Q: What surface does the binder cover? The target is leucine-rich repeat and death domain-containing protein 1 from Galloanserae, possibly a single domain: LVCLRELDISHNAVKEMPESIGELEYLVHLIANNNDISQLPKSITSLRNLQHLDLSENRLKSLPAGLHHLHMLKDINFDGNSLSEPLQDLCRGKQLYPILCYLESANERD

The starting nanobody, numbered sequentially like the target, is: QVQLQESGGGLVQAGGSLRLSCAASGSGFRFDVSGWYRQAPGKQREFVAISNRKRTRYAGSVKGRFTISRDNAKNTVYLQMNSLEPEDTAVYYCNVILRRREYWGQGTQVTVSA

The two are predicted to dock like this:
């Protein structure tokens, strides 16, 4: 299972994504839209091969700042969550770089 | 509060250049993120160029033709647009983020004729 390249858990009632998700080192697609996820585990930033991340229609209030380290990302979708502004506005266009640039700047203040 | 005013838009022939300016009210700001977005009629707003303290990124459609820059002494963000194409026609908006607050300008029209 650690060789898994795609994980699709969409359209379920998942409330938590376990920290063990970070062990899926080869994961390229993570499709988890339409669940009840309120927080992402910090280990998600260990998914160095991740290119596509869909967490739309969940209950996220924040994103891990370390997401800006995932250099393989090509697209992300966080629409339909409860992220605090300006982050939710930045997510509406599915615009990868505005989101990553903001997260990078916020991490520096911490 | 920060207020943004864009200028420099207008009508230009394809292949031409324009420089957009976005002046922020106040002095001495160090914005966390500065950027330019555009919206053509009937389409969603899309990012054009964005910069934070460490890096600058461009939309693929404008890379190599557009350059974002900043003059901190004037609290002004610029977008130099070269080799303009009719597809660049849109209202261009300046956007900045300071202390987790997002600020938008009113927009300036850029029209590129064939």
């Amino acid at each position: 299972l650690v060789c898994l390249r795609e994980l699709d858990i969409s359209h379920n009632a998942v409330k938590e994504m376990p920290e063990s998700i970070g062990e899926l080192e080869y994961l390229v697609h993570l499709i988890a839209n339409n669940n009840d996820i309120s927080q992402l585990p910090k280990s998600i930033t260990s998914l160095r091969n991740l290119q596509h991340l869909d967490l739309s229609e969940n209950r996220l209030k924040s994103l891990p700042a370390g997401l800006h380290h995932l250099h393989m990302l090509k697209d992300i979708n966080f629409d339909g969550n409860s992220l605090s502004e300006p982050l939710q506005d930045l997510c509406r266009g599915k615009q990868l770089y505005p989101i990553l640039c903001y997260l990078e700047s916020a991490n520096e203040r911490d | 509060q920060v207020q943004l005013q864009e200028s420099g838009g207008g009508l230009v022939q394809a292949g031409g250049s324009l420089r957009l300016s976005c002046a922020a009210s106040g002095s001495g700001f160090r914005f966390d993120v500065s950027g330019w977005y555009r919206q053509a009629p009937g389409k969603q707003r899309e990012f054009v160029a964005i910069s934070n303290r460490k890096r600058t990124r461009y939309a693929g459609s404008v890379k190599g033709r557009f350059t974002i820059s900043r003059d901190n002494a004037k609290n002004t963000v610029y977008l130099q647009m070269n080799s303009l194409e009719p597809e660049d026609t849109a209202v261009y908006y300046c956007n900045v983020i300071l202390r987790r607050r997002e600020y938008w300008g009113q927009g300036t029209q850029v029209t590129v004729s064939a």

A: It covers a largely helical patch near this sequence's C-terminus, where the target's Pro86, Tyr97, Pro98 and Tyr102 lie among charged residues. All structures and outcomes here are computed, not measured.

Q: What does the first step, E102P, do?

A: Glu102 in CDR3 touches target Pro86 and Asp89, close to the like charges of Glu85 and Asp89. The mutant comes out behind in the prediction. Proline retains only Pro86, and its rigidity may offset any relief from repulsion.

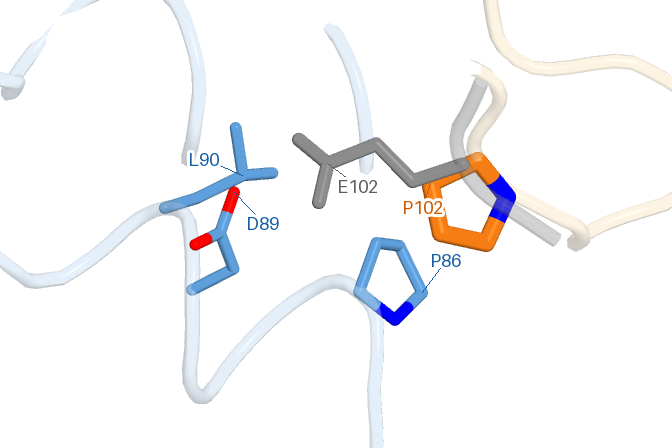
E102P near target Pro86, Asp89 and Leu90, with the old side chain gray, the new orange and the target blue. Only one of the repeated predictions is pictured each time, with dashes for its possible hydrogen bonds; the text follows the consensus of the predictions, so the two can differ.

Q: And R30I/K54R/L98V/E102N?

A: Besides Glu102, only Lys54 in CDR2 has steady contacts, touching target Glu104 and pairing with Glu108. Computed binding goes down. Asn102 hydrogen-bonds to target Asp89 and Arg54 leaves Glu104, but no single cause is isolated.

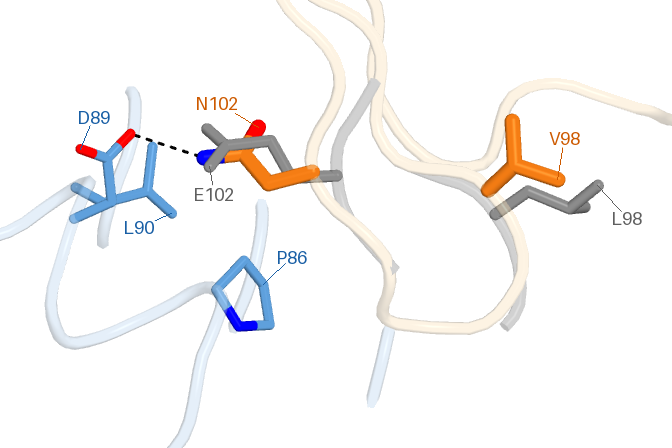
E102N and L98V near target Pro86, Asp89 and Leu90.

Q: What about R100Q?

A: Arg100 in CDR3 forms a salt bridge with target Asp110. The prediction is essentially unchanged. Glutamine only grazes the target, so that bridge appears dispensable.

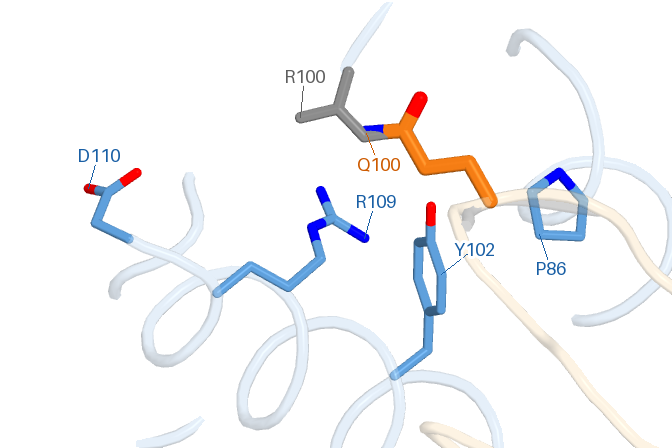
R100Q near target Arg109 and Asp110.

Q: How does I50F/N52H/I97Y/R100V fare?

A: Along with Arg100, this replaces Ile50, against target Tyr97 and Pro98; Asn52, hydrogen-bonded to Glu104 and the Cys101 backbone; and Ile97, against Pro86, Leu90 and Tyr102. The predicted loss is large, with no reliable placement. The added rings may crowd the interface.

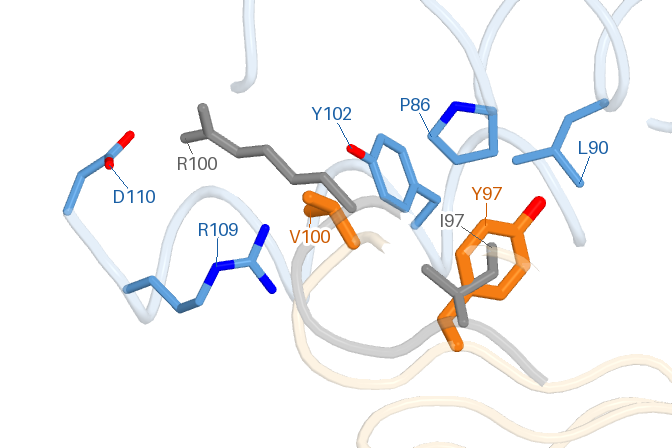
R100V and I97Y, overlaid on the reference pose, near target Pro86 and Tyr102.

Q: And N52L/K54L/R100F/E102Q?

A: Asn52, Lys54 and Arg100 all make polar links to the target, while Glu102 adjoins its Asp89. The modelled interaction gets much weaker and the pose uncertain, perhaps because hydrocarbon side chains cannot replace those links.

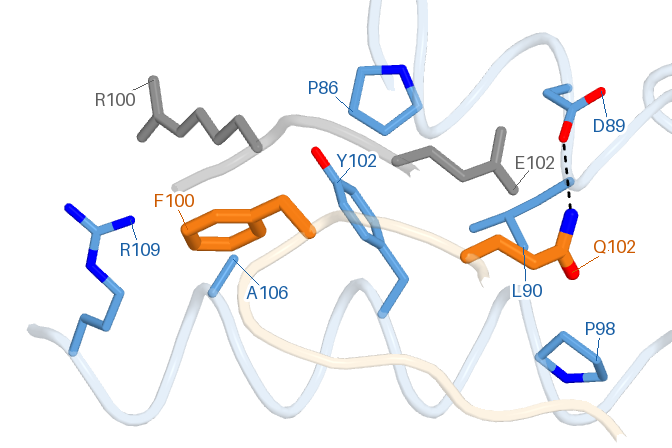
R100F and E102Q near target Asp89, Tyr102 and Arg109.

Q: What happens with R100W/E102Y?

A: These CDR3 positions face target Asp110 and Asp89, respectively. The pair comes out far behind in the prediction, without a trustworthy pose. Bulk may suit this charged edge poorly.

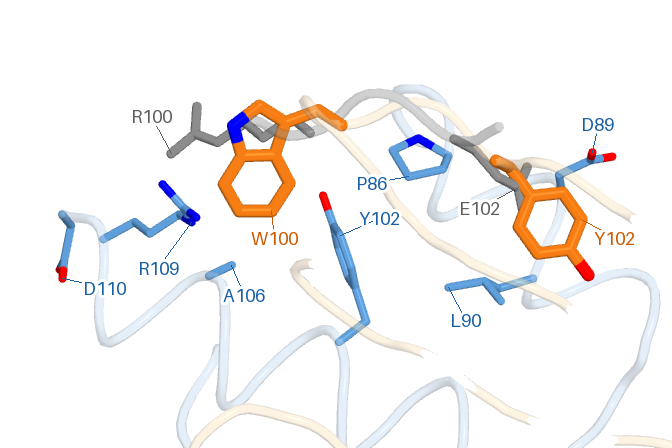
R100W and E102Y near target Asp89 and Asp110.

Q: And R100Y/E102D?

A: The same residues, with the same contacts, are replaced. Computed binding drops sharply, leaving the arrangement unresolved. Aspartate keeps a negative charge and tyrosine adds a ring, but their effects cannot be separated.

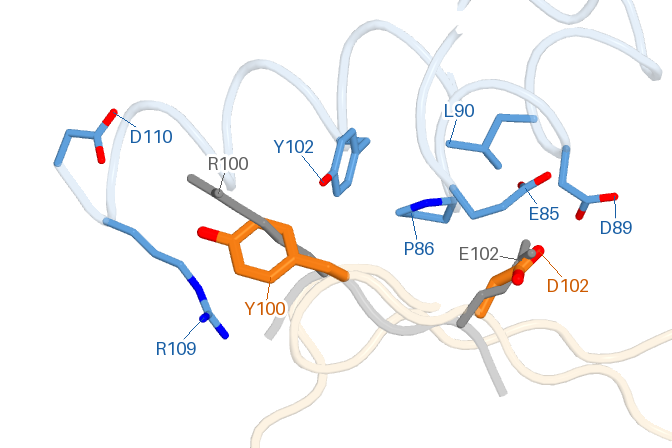
E102D and R100Y near target Glu85, Asp89 and Asp110.

Q: What about I50Q/R53I/R55N/R100H?

A: Alongside Ile50 and Arg100, this changes CDR2's Arg53, which skims target Glu108, and Arg55, which pairs with Glu104. It is predicted to impair binding severely, and no dependable pose emerges. Removing Arg55's charge could contribute.

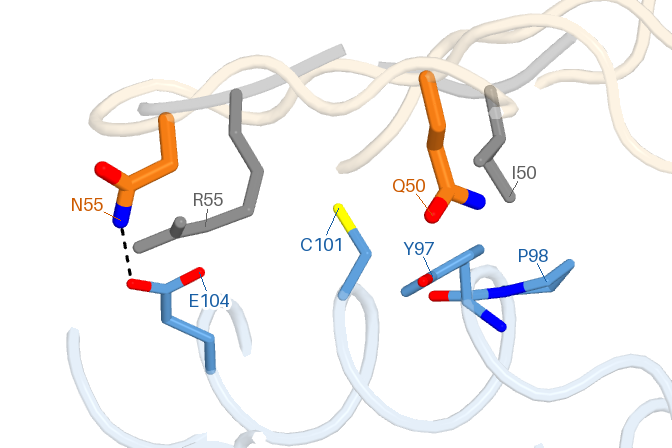
I50Q and R55N near target Tyr97, Pro98 and Glu104.

Q: And K54R/Y58H/I97V/R100E?

A: Lys54 and Arg100 bridge to target acids, Tyr58 brushes Tyr97, and Ile97 reaches Leu90. The result is a predicted loss. Arg54 keeps the Glu108 bridge, but Val97 misses Leu90, His58 has no steady partner and Glu100 only grazes the surface. Sparser contact may be responsible.

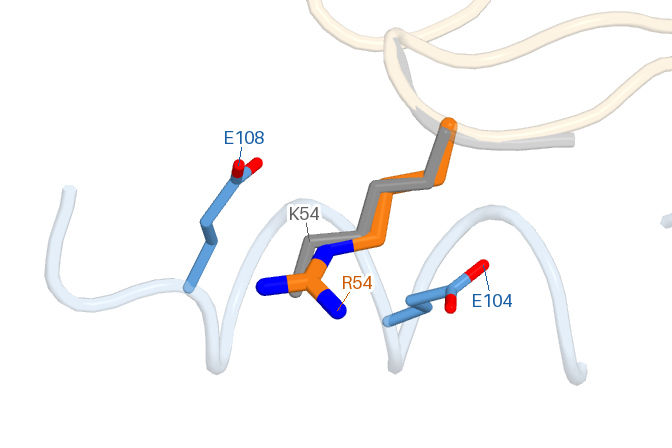
K54R near target Glu104 and Glu108.

Q: What does R53Y/K54S do?

A: Both residues face target Glu108, Arg53 loosely and Lys54 through a salt bridge. The modelled interaction weakens. Tyr53 stays peripheral, and Ser54 hydrogen-bonds to Glu108 but may be too short to lie along Glu104.

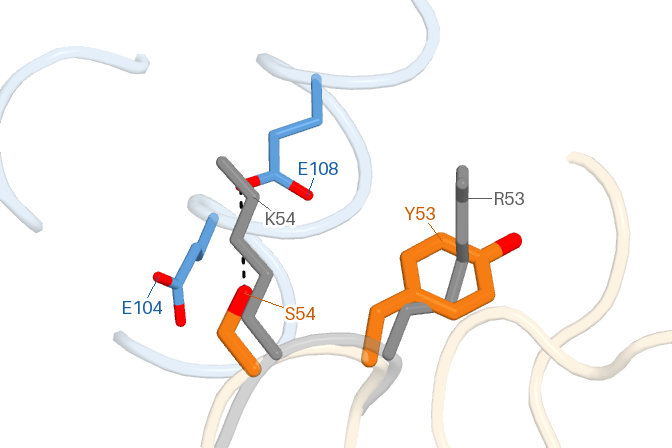
K54S and R53Y near target Glu104 and Glu108.

Q: And I50L/N52I/K54R/R55N?

A: Ile50 covers target Tyr97 and Pro98, and the other three all meet Glu104. This falls far behind in the prediction, with no settled pose. Removing both Asn52 and Arg55 plausibly leaves that acid poorly partnered.

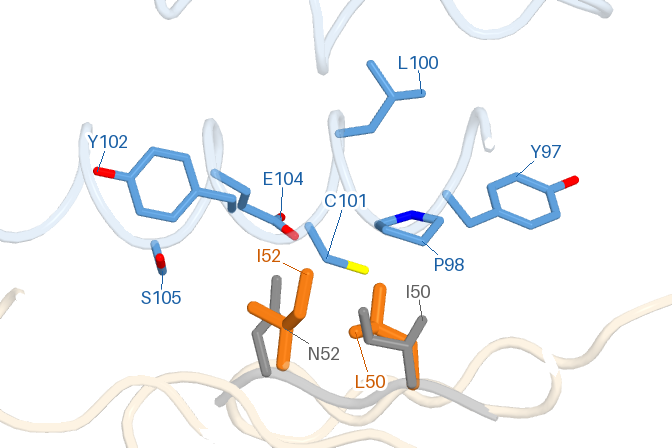
N52I and I50L, overlaid on the reference pose, near target Tyr97, Cys101 and Glu104.

Q: What about I50L/R55E/R57L/R100L?

A: Ile50 and Arg57 rest against target Tyr97, while Arg55 and Arg100 form salt bridges. Computed binding goes down steeply and the placement is unreliable. Glu55 might repel target Glu104.

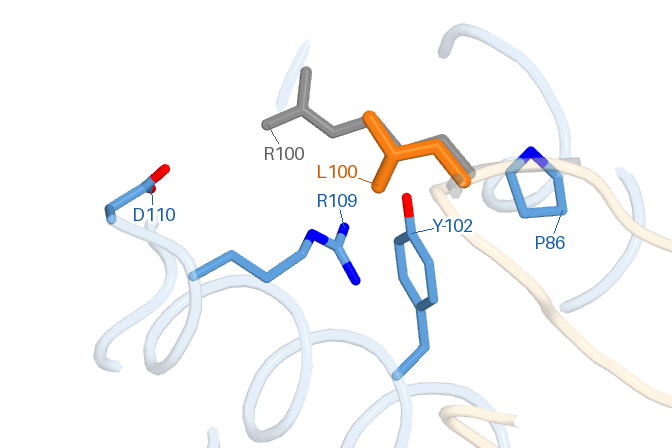
R100L, overlaid on the reference pose, near target Arg109 and Asp110.

Q: And R100D?

A: Arg100 again gives up target Asp110. This is predicted to improve binding, and becomes the reference. Asp100 hydrogen-bonds to target Tyr102 and pairs with Arg109. Its charge and short reach seem to fit, since neither glutamine nor glutamate made these bonds.

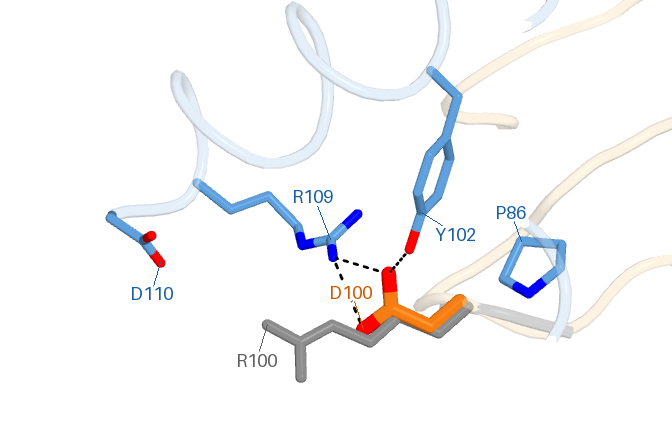
R100D near target Tyr102, Arg109 and Asp110.

Q: What does R57Y do on that background?

A: Arg57 in CDR2 lies against target Tyr97. Computed binding holds level, so the mutation is not kept. Tyr57 and binder Val33 gain target Cys101 while Ile50 loses it, possibly an even trade.

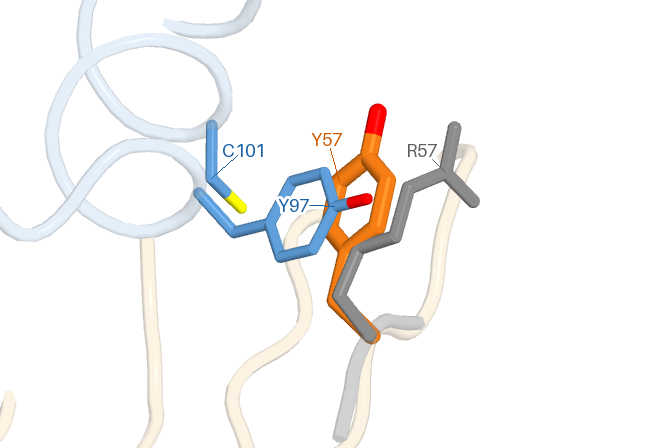
R57Y near target Tyr97 and Cys101.

Q: And I50P/K54R/R57Y/E102S?

A: Ile50 and Arg57 share target Tyr97, Lys54 pairs with Glu108, and Glu102 sits near like charges. The modelled interaction gets stronger, and all four carry forward. Pro50 holds target Tyr97 and Pro98, Tyr57 adds Cys101, Arg54 bridges Glu104 and Glu108, and Ser102 hydrogen-bonds to Asp89. Better charge matching may help, though no mutation earns sole credit.

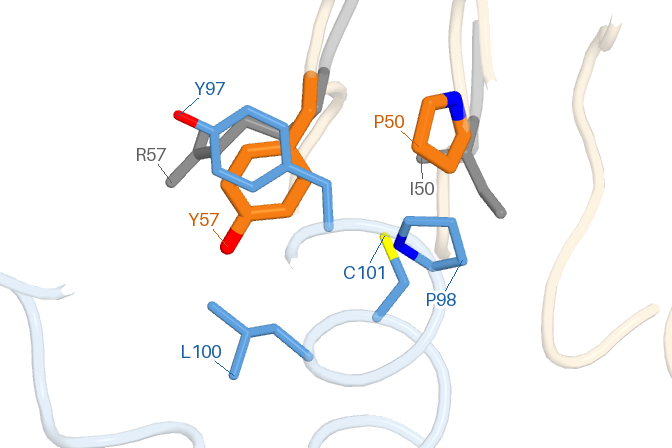
I50P and R57Y near target Tyr97, Pro98 and Cys101.

Q: What about R30G/N95Y?

A: Neither Arg30 in CDR1 nor Asn95 in CDR3 steadily touches the target. The pair comes out ahead in the prediction and joins the reference. Tyr95 only brushes target Leu90 and Pro98, but Ser102 gains hydrogen bonds to Glu85 and Ile97 leaves Leu90, suggesting an indirect effect through loop positioning.

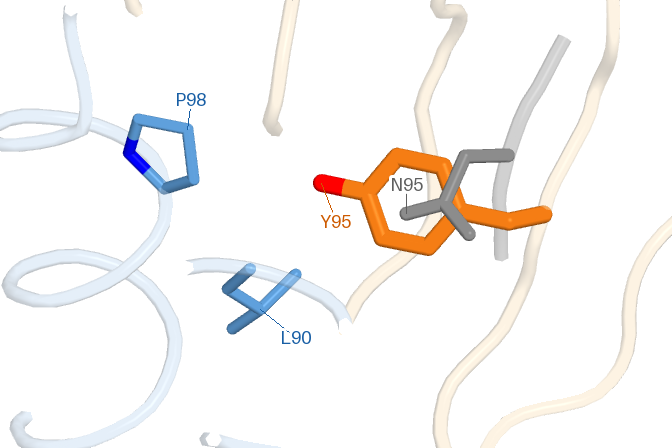
N95Y near target Leu90 and Pro98.

Q: And I97Y?

A: Ile97 now sits against target Pro86 and Tyr102. A large predicted loss follows, and the reference stands. Tyrosine keeps both neighbors, but Asp100 loses its bonds to target Tyr102 and Arg109. The ring probably displaces CDR3.

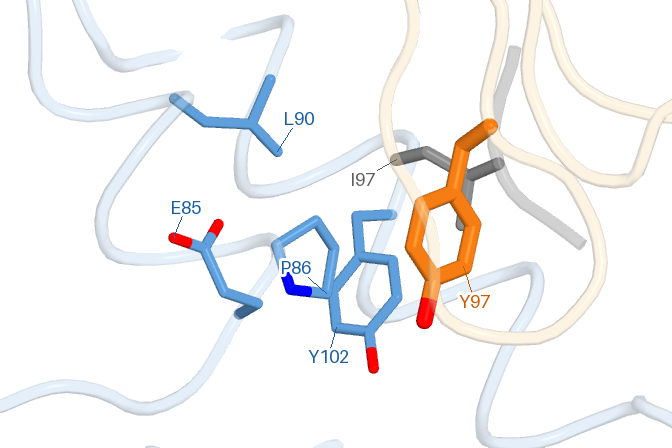
I97Y near target Pro86 and Tyr102.

Q: How does S51G/R55T fare?

A: In CDR2, Ser51 skims target Cys101 and Arg55 pairs with Glu104. Computed binding goes far down. Thr55 offers only a hydrogen bond, and framework Phe47 loses target Lys94 and Tyr97. The missing charge or glycine's flexibility could be responsible.

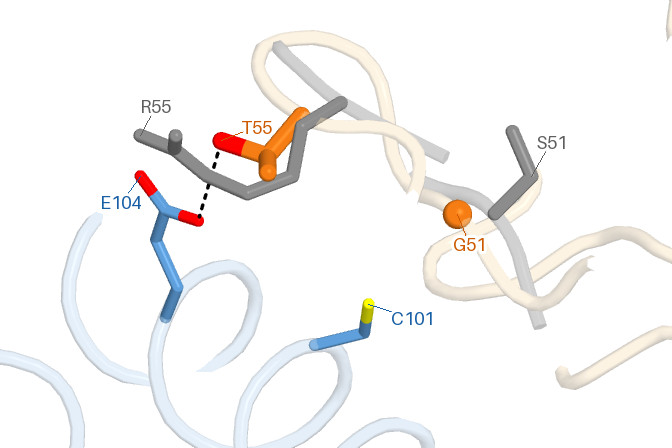
R55T and S51G near target Cys101 and Glu104.

Q: And R54Y?

A: Arg54 touches target Glu104 and forms a salt bridge with Glu108. There is no appreciable predicted change, so arginine stays. Tyrosine lies along both glutamates without the bridge, suggesting that coverage can substitute for charge here.

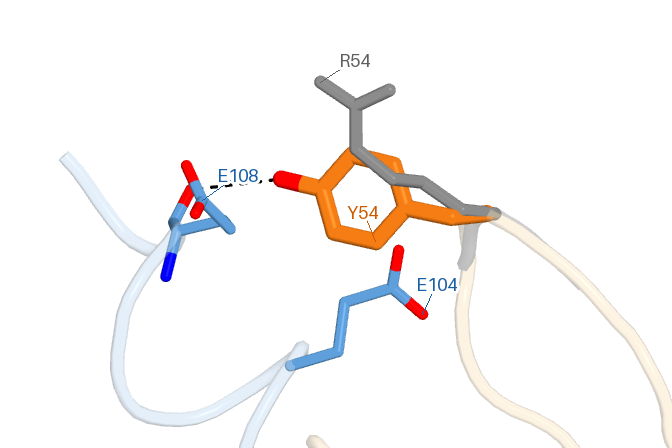
R54Y near target Glu104 and Glu108.

Q: Which design is best overall?

A: The one carrying R30G/I50P/K54R/R57Y/N95Y/R100D/E102S, far ahead of the start in predicted binding and with a confidently modelled interface: QVQLQESGGGLVQAGGSLRLSCAASGSGFGFDVSGWYRQAPGKQREFVAPSNRRRTYYAGSVKGRFTISRDNAKNTVYLQMNSLEPEDTAVYYCYVILRDRSYWGQGTQVTVSA

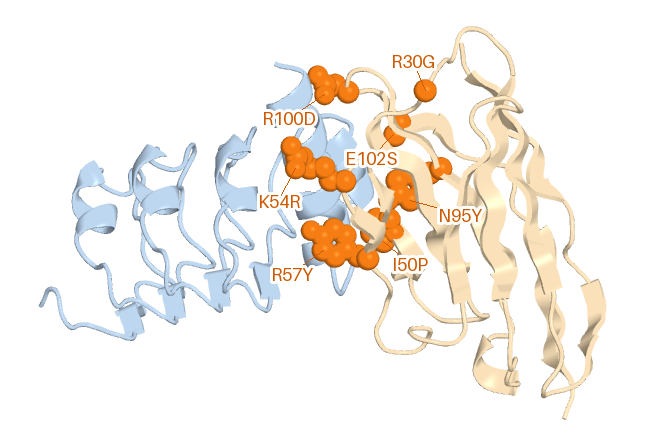
The final complex, with the target pale blue, the binder pale orange and changed side chains as orange spheres.

Q: What does this target want from a binder?

A: The predictions favor a nonpolar center, with binder Val33, Phe47, Pro50 and Tyr57 covering target Tyr97, Pro98 and Cys101, and Ile97 against Pro86 and Tyr102. Around it they favor matched polar groups: Asp32 and Asp100 for target Arg109, Asn52 and Arg55 for Glu104, and a small, neutral Ser102 for Glu85 and Asp89. Binder position 54 accepts arginine or tyrosine.

They disfavor tyrosine at binder position 97 and proline at 102. Bulky replacements at 100 and removal of Asn52 or Arg55 also look risky, although that evidence comes only from combined mutations.